Designing a minibinder against a FlgN family protein

The target is a FlgN family protein from Bacillota, or possibly one domain of it.

Target sequence: MTVNDLAACLRQEIELAAGIVHTLDEQQQALLRLDLAGLEASVPALEKLTDELRQAEERREATARALAEEHELDGTTPLRELLAVLPAPVGRELEQAGRRLGSLIEEIRHRNHANYVLMLNAARFNRAILQFVAGTTATYAPDGVRGEAGEARSLILNKEA

Starting binder: SEEEAFEEAWRRFVDRNPEYRDDPFMRKMFRLFHEDPERYFRVMAHFGQGLSPERARELLESL

Predicted complex (target, then binder):
Amino acid sequence: MTVNDLAACLRQEIELAAGIVHTLDEQQQALLRLDLAGLEASVPALEKLTDELRQAEERREATARALAEEHELDGTTPLRELLAVLPAPVGRELEQAGRRLGSLIEEIRHRNHANYVLMLNAARFNRAILQFVAGTTATYAPDGVRGEAGEARSLILNKEA
Amino acid sequence: SEEEAFEEAWRRFVDRNPEYRDDPFMRKMFRLFHEDPERYFRVMAHFGQGLSPERARELLESL
């Protein structure tokens, strides 16, 4: 029962992690295409998947604690040590599931890093845009570029009255 | 023309920010800003991360 519950938790975490990898890939493609609709869809999808993964991890930890106590181990026994006291076929299957989950989390880390680099570059670029608009408004008379001047006029404070 | 206005704005931007001169992605972002600033800022708001580095580390440590 409890061993089967632990296996089910790991399988669910693997599925959720794989879903996150897929959604991060879709998000990166939307970022590179500047696809607003795709970006807007990816945010709630990622939020849901990451929240579900957190819940599955919490359930796995509770299940692992119960299993450790069942084997007369301390409830804080690390997962690897707990799996080692199980019958070898079952312990090996669960160890392999844990390694697969770890591999997926590493893949998530790699994709998150790529997106983080894009975010840093975008933030730097956005600052350059704002400085460019501020400089343009200060250089030119305010009578010419109303769309861009409207936003820059707020920043420059050129007689807002 | 609209394309001529973009090319002039891009040239002026690159004159002040020469690191972007040969960057096709940033030129594409600049075009989005030039043509539709509201959409540009909405796209910028979505540059983010799914699973935080801290959460990923915690999950790996739990295995």
């Amino acid at each position: 029962m409890t061993v089967n519950d632990l296996a089910a938790c790991l399988r669910q975490e693997i599925e959720l992690a794989a879903g996150i990898v897929h959604t991060l890939d879709e998000q990166q493609q939307a970022l590179l295409r500047l696809d607003l609709a795709g970006l807007e869809a990816s945010v709630p999808a990622l939020e849901k998947l990451t929240d579900e993964l957190r819940q599955a991890e919490e359930r796995r930890e509770a299940t692992a604690r119960a299993l450790a106590e069942e084997h007369e181990l301390d409830g804080t026994t690390p997962l690897r040590e707990l799996l080692a006291v199980l019958p070898a076929p079952v312990g090996r299957e669960l160890e392999q599931a844990g390694r697969r989950l770890g591999s997926l989390i590493e893949e998530i880390r790699h994709r998150n890093h790529a997106n983080y680099v894009l975010m840093l570059n975008a933030a730097r670029f956005n600052r350059a845009i704002l400085q460019f608009v501020a400089g343009t408004t200060a250089t030119y008379a305010p009578d010419g570029v109303r769309g861009e001047a409207g936003e820059a006029r707020s920043l420059i404070l050129n007689k807002e009255a | 023309s609209e394309e001529e206005a973009f090319e002039e704005a891009w040239r002026r931007f690159v004159d002040r920010n020469p690191e972007y001169r040969d960057d096709p992605f940033m030129r594409k972002m600049f075009r989005l800003f030039h043509e539709d600033p509201e959409r540009y800022f909405r796209v910028m708001a979505h540059f983010g991360q799914g699973l935080s580095p801290e959460r990923a580390r915690e999950l790996l440590e739990s295995l």

Every structure and binding effect described here is computed, not measured.

The first mutant is K28->A + H46->L. Binder K28 hydrogen-bonds to the backbone of target L32 and rests on target L34, while H46 meets target L39, E40 and V43. Predicted binding is about unchanged, so the starting design remains the running best. A28 loses the hydrogen bond, and L46 keeps target L39 and E40. The swaps may both be harmless, or they may offset each other.

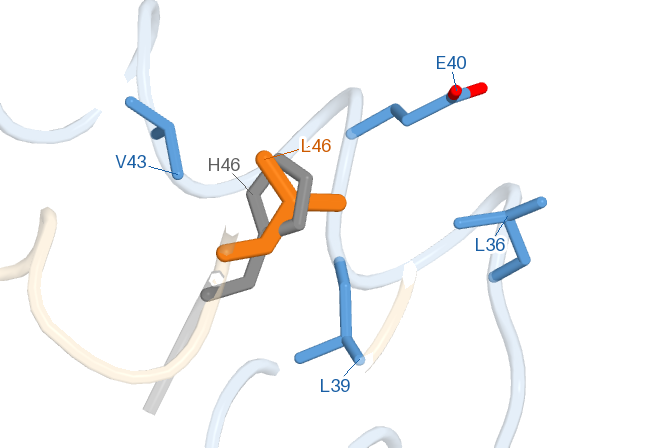
H46->L beside target L36, L39, E40 and V43, with the old side chain gray, the new one orange and target residues blue. Dashes in these pictures mark polar contacts in a single prediction; only those that persist from model to model count as bonds in the text.

Next comes R39->L + F41->Y + R42->E. Both binder arginines touch target L36, R42 forms a salt bridge with target E40, and F41 contacts target L130. The predicted effect is neutral, and the swaps are dropped. Both replacements for arginine still reach target L36, but Y41 only grazes the target and the salt bridge disappears, suggesting that this charge pair is dispensable.

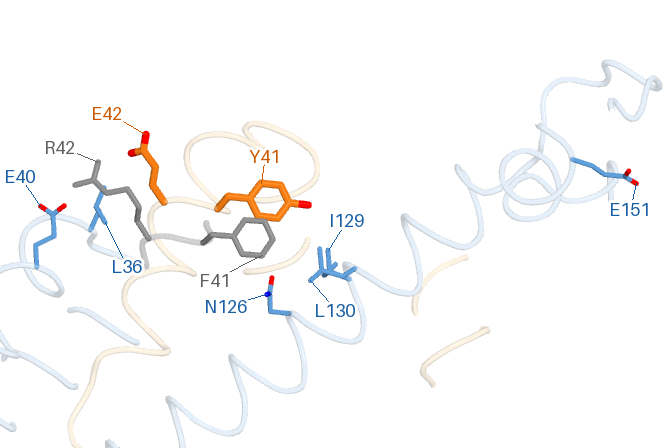
F41->Y + R42->E with target L36, E40, N126, I129 and L130.

Y20->I + M29->F changes two binder residues that touch target F125, with M29 also reaching target L34. This mutant is predicted to bind more weakly and is set aside. F29 keeps both partners, but I20 hardly reaches target F125. Losing the tyrosine ring could be the cost, as could replacing flexible methionine with a rigid ring.

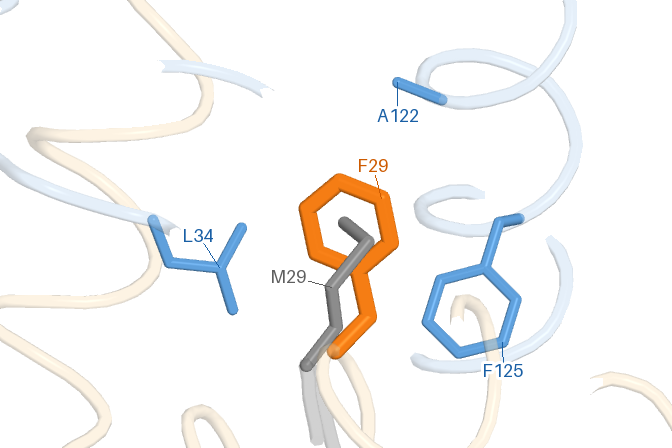
M29->F near target L34, A122 and F125.

V43->L + H46->L alters the binder's third helix, where V43 touches target L36 and L39, and H46 touches target L39, E40 and V43. The predicted effect is positive, and this becomes the running best. The binder shifts, setting L43 against target L34 and L36, and L46 against target L36, L39 and E40. Added nonpolar surface probably suits this leucine-rich patch. The earlier neutral mutant containing H46->L hints that L43 matters, but K28->A clouds that comparison.

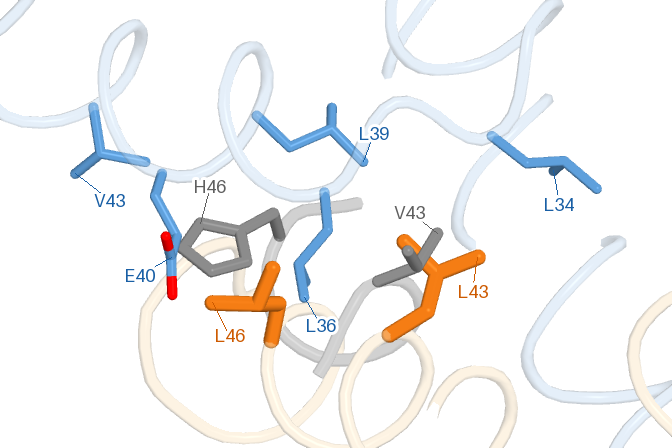
V43->L + H46->L among target L34, L36, L39, E40 and V43.

On this background comes F30->Q + S62->M. Binder F30 lies against target F125, I129 and F132, while S62 just brushes target R54. The mutant is predicted to bind far more weakly. The pose moves and M62 finds target T50, but Q30 has no lasting contact, and binder F13 loses target I129 and F132. A polar amide probably disrupts this nonpolar cluster, though its effect is not isolated.

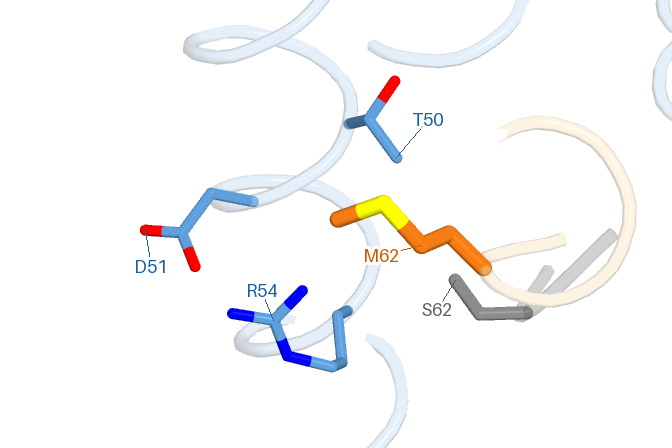
S62->M near target T50, D51 and R54.

In F33->L + L46->M, the outgoing phenylalanine touches target I129 and V133, and the leucine touches target L36, L39 and E40. Predicted binding hardly moves, and the running best stands. M46 keeps the same partners, while L33 holds only target I129. Both sites seem to tolerate another nonpolar side chain.

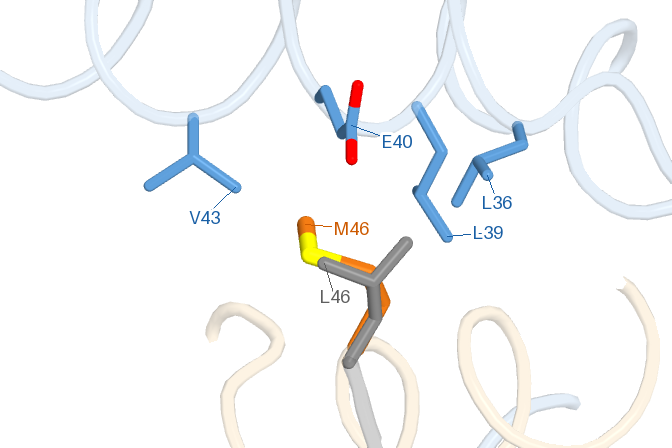
L46->M beside target L36, L39, E40 and V43.

Y20->E + Y40->K replaces two binder tyrosines that contact target F125. Y40 also lies against target N126 and I129, hydrogen-bonding to the asparagine. The predicted effect is strongly negative. The binder can no longer be placed reliably, so its new contacts are unknown. Putting charges against a largely nonpolar surface is a plausible cause, because charged groups are costly to remove from water.

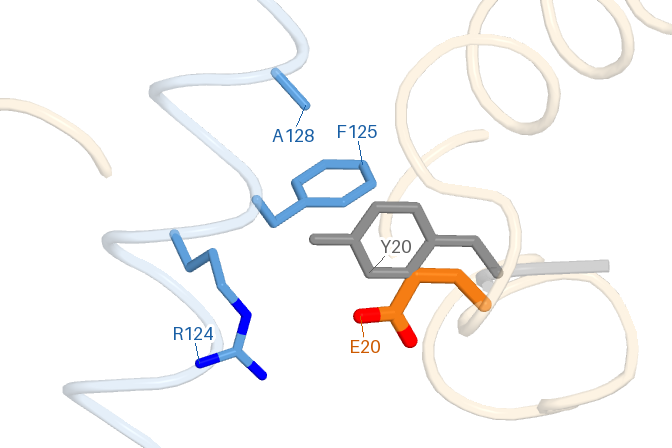
Y20->E, laid onto the earlier design's pose, with target R124, F125 and A128.

Y40->R + L51->Y again changes the binder tyrosine beside target F125, N126 and I129, along with a leucine touching target L39, V43 and M119. Much weaker binding is predicted, with no trustworthy arrangement of the complex. A charge at binder position 40 is again suspect, but the larger ring at 51 could contribute.

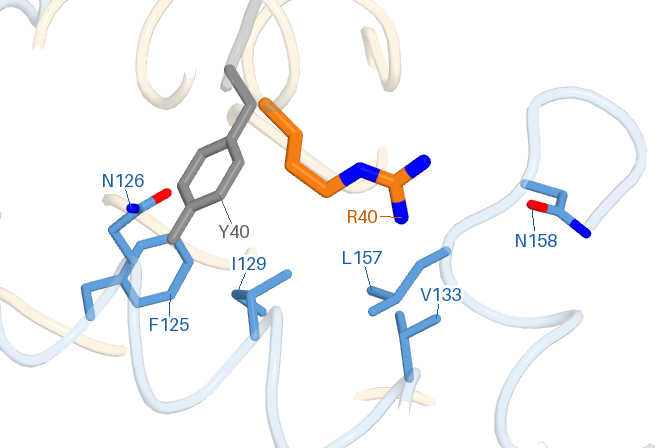
Y40->R with target F125, N126, I129 and V133.

The next mutant is F13->K + F30->M + L43->F. Binder F13 and F30 share target F125, I129 and F132, F13 also reaches target A128, and L43 touches target L34 and L36. The predicted effect is large and negative, and no dependable pose emerges. Removing both rings and adding a charge may dismantle the aromatic cluster, while F43 may crowd its own site.

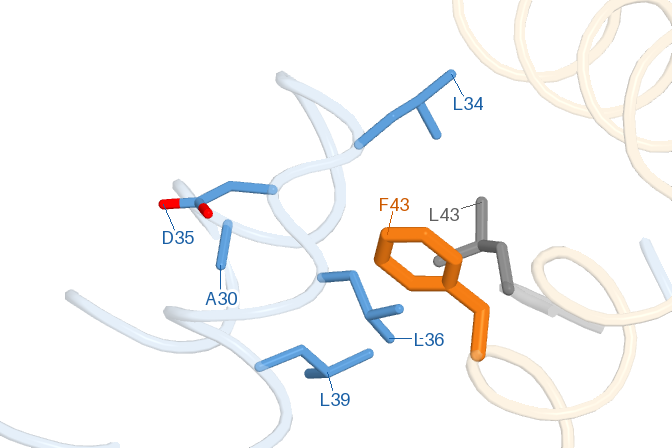
L43->F near target L34, D35, L36 and L39.

F13->A + F47->L + L63->M spans the interface. Binder F13 covers target F125, A128, I129 and F132; F47 meets target L31, M119 and A122; and L63 meets target T50 and L53. This mutant is predicted to bind much more weakly. In its shifted pose, all three new side chains make only glancing contact. Lost packing is the likely reason, though no single swap can be blamed.

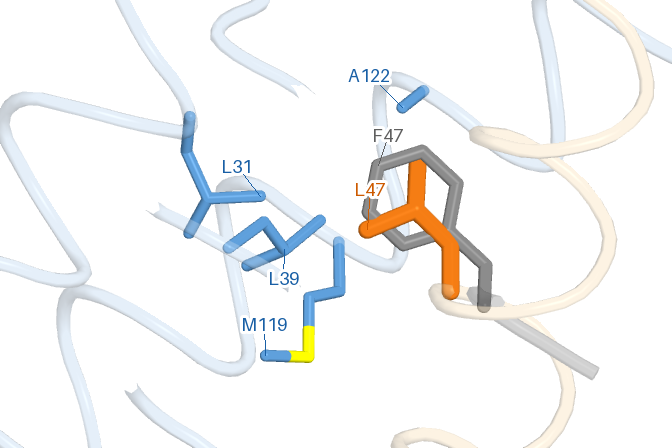
F47->L among target L31, L39, M119 and A122.

In F25->Y + M26->F + M44->L, binder F25 starts against target L31, L32 and L34, M26 against target N121 and F125, and M44 against target N126. The mutant is predicted to bind more tightly, and all three swaps join the running best. As the pose adjusts, the Y25 side chain adds a hydrogen bond to the backbone of target L31, and F26 and L44 both gain target A122. The benefit plausibly comes from extra packing and a satisfied polar group, with the shares unknown.

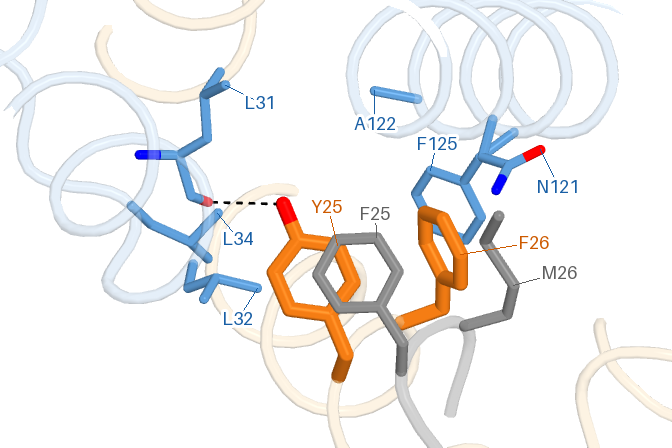
F25->Y + M26->F with target L31, L32, L34, N121, A122 and F125.

L32->F + F47->W follows. Binder L32 only skims target L34, while F47 now sits among target L31, L39, M119 and A122. The predicted effect is negative, so neither swap stays. F32 makes fuller contact with target L34, and W47 trades target L39 for L118. These contacts do not clearly explain the loss, although tryptophan may be too bulky here.

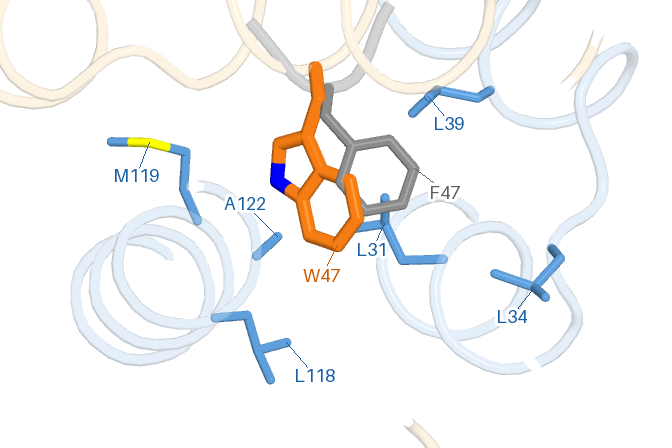
F47->W among target L31, L39, L118, M119 and A122.

F47->Y + A56->V changes the same binder ring, between target L31, L39, M119 and A122, plus an alanine that grazes target N112. Binding is predicted to stay about level, leaving the running best in place. Y47 keeps the ring's partners, and V56 rests more fully on target N112. The site apparently accommodates a hydroxyl without evident benefit.

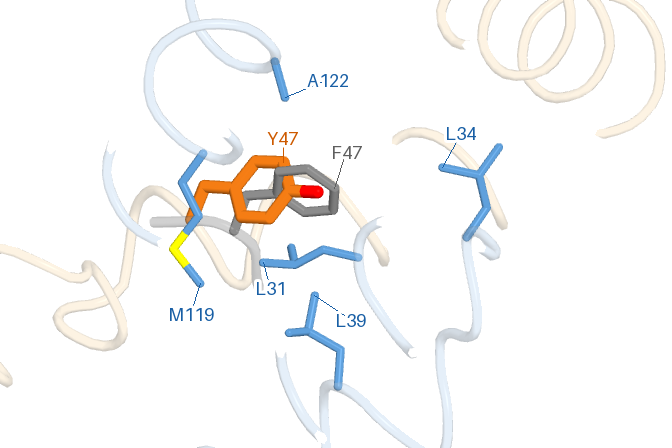
F47->Y among target L31, L34, L39, M119 and A122.

Next is F30->L + E35->S + F41->M. Binder F30 contacts target F125, I129 and F132, E35 lightly brushes target K159, and F41 touches target L130. This mutant is predicted to bind more weakly. L30 no longer reaches target F132, and neither S35 nor M41 holds a consistent contact. Leucine is nonpolar but may be too small to span the patch, and losing the ring at binder position 41 may also matter.

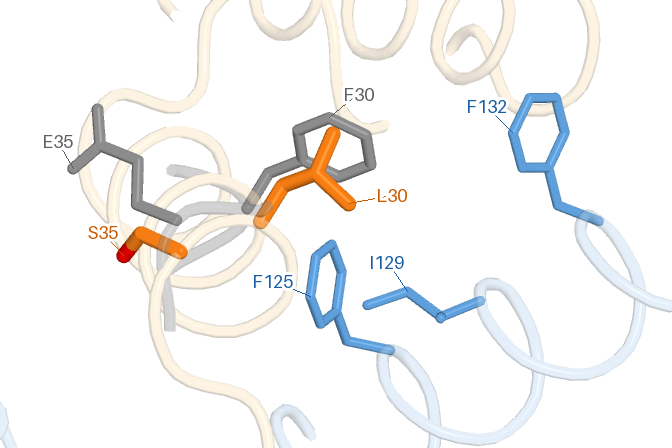
F30->L + E35->S with target F125, I129 and F132.

In R42->Q + L43->Y + S62->Y, the binder's arginine touches target L36 and pairs with target E40, the leucine meets target L34 and L36, and the serine skims target E57. The predicted effect is negative. Y43 gains target L39 and a hydrogen bond to the backbone of target L31, and Y62 leans on target E57. However, the salt bridge goes, and binder L44 loses target A122. A ring at binder position 43 may disturb neighboring packing, but the contacts leave the cause open.

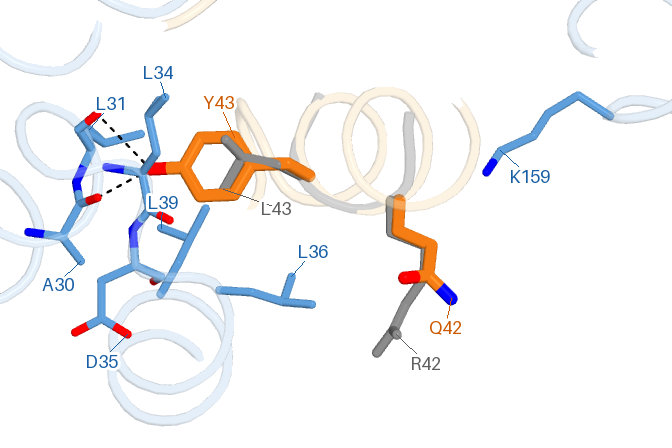
R42->Q + L43->Y near target L31, L34, L36 and L39.

L46->I + F47->M changes adjacent binder residues, the first touching target L36, L39 and E40, the second target L31, L39, M119 and A122. Tighter binding is predicted, and both swaps enter the running best. I46 gives up target L36, while M47 keeps all the ring's partners. The pose shifts, and binder L51 gains target Y116 and L120. Methionine's reach and flexibility may let the helix settle better, though isoleucine could equally contribute.

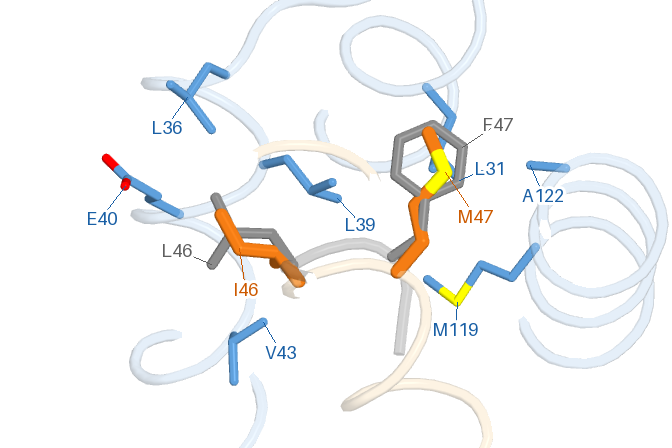
L46->I + F47->M with target L31, L36, L39, E40, M119 and A122.

F30->N + Y40->F + E58->Y comes next. Binder F30 touches target F125, I129 and F132; Y40 touches target F125 and I129 and hydrogen-bonds to target N126; and E58 has no regular partner. The predicted effect is strongly negative, with the binder's placement left uncertain. Asparagine puts a small polar group in the aromatic cluster, and phenylalanine lacks tyrosine's hydrogen-bonding hydroxyl. Either or both could be responsible.

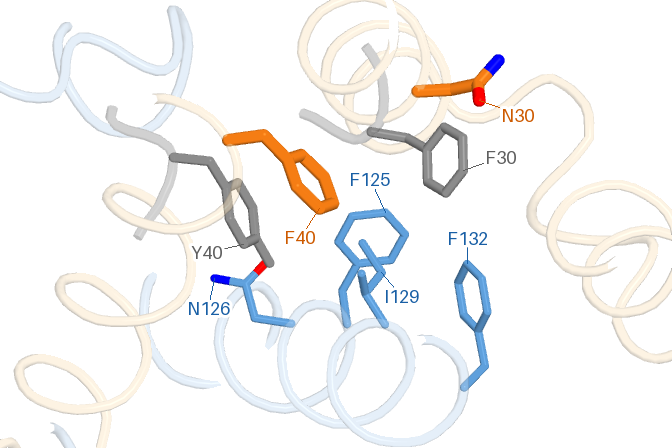
F30->N + Y40->F beside target F125, N126, I129 and F132.

In F13->W + R55->K, the binder's phenylalanine covers target F125, A128, I129 and F132, and the arginine grazes target L46. Predicted binding is essentially the same, and the swaps are not kept. W13 retains the same partners and K55 forms a salt bridge with target E47, while some contacts elsewhere lapse. Given the mutants carrying lysine or alanine there, binder position 13 seems to favor a large ring.

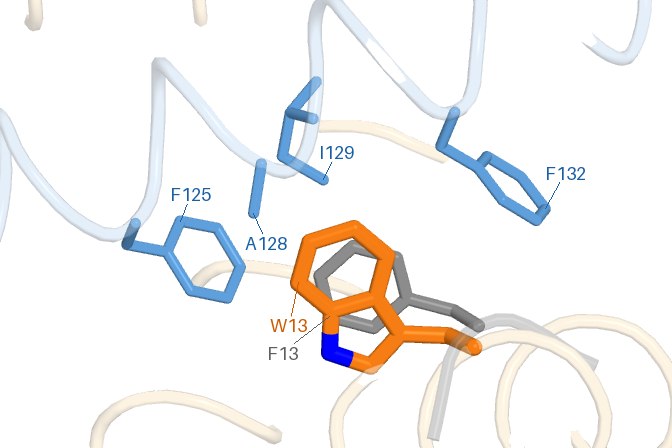
F13->W against target F125, A128, I129 and F132.

The overall best design carries F25->Y + M26->F + V43->L + M44->L + H46->I + F47->M and is predicted to bind far more tightly than the start, with a confidently modelled interface.

Final binder: SEEEAFEEAWRRFVDRNPEYRDDPYFRKMFRLFHEDPERYFRLLAIMGQGLSPERARELLESL

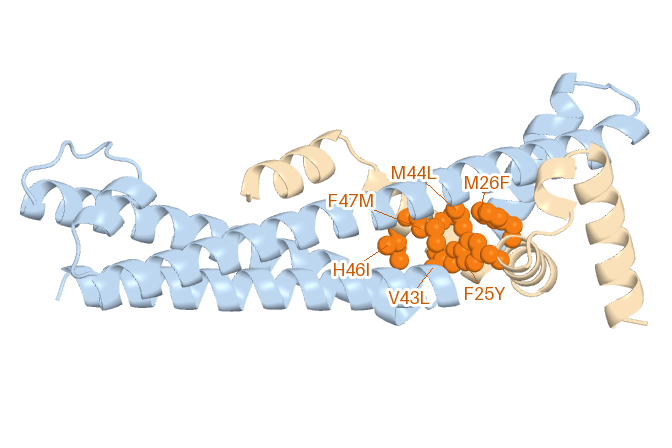
The final complex, with the target pale blue, the binder pale orange and side chains that differ from the start as orange spheres.

The predictions favor a binder that covers two largely nonpolar regions, although each positional preference is inferred from combined swaps. Against target F125, I129 and F132, they favor aromatic binder residues: phenylalanine or tryptophan at 13, phenylalanine at 30, and tyrosines at 20 and 40, the latter hydrogen-bonding to target N126. Every mutant that removes one of these rings is predicted to bind more weakly.

Around target L31, L34, L36 and L39, and neighboring M119 and A122, the predictions favor medium-sized nonpolar binder residues: leucine at 43 and 44, and isoleucine at 46 paired with methionine at 47. Binder Y25 adds a hydrogen bond to the target backbone, F26 spans target A122 and F125, and L51 extends the packing to target Y116 and L120.

The changes to avoid are charged or small side chains in the binder's aromatic cluster and, less certainly, rings at binder position 43 or tryptophan at 47. Gaining or losing a peripheral salt bridge shows no consistent predicted effect, so well-fitted nonpolar packing comes first.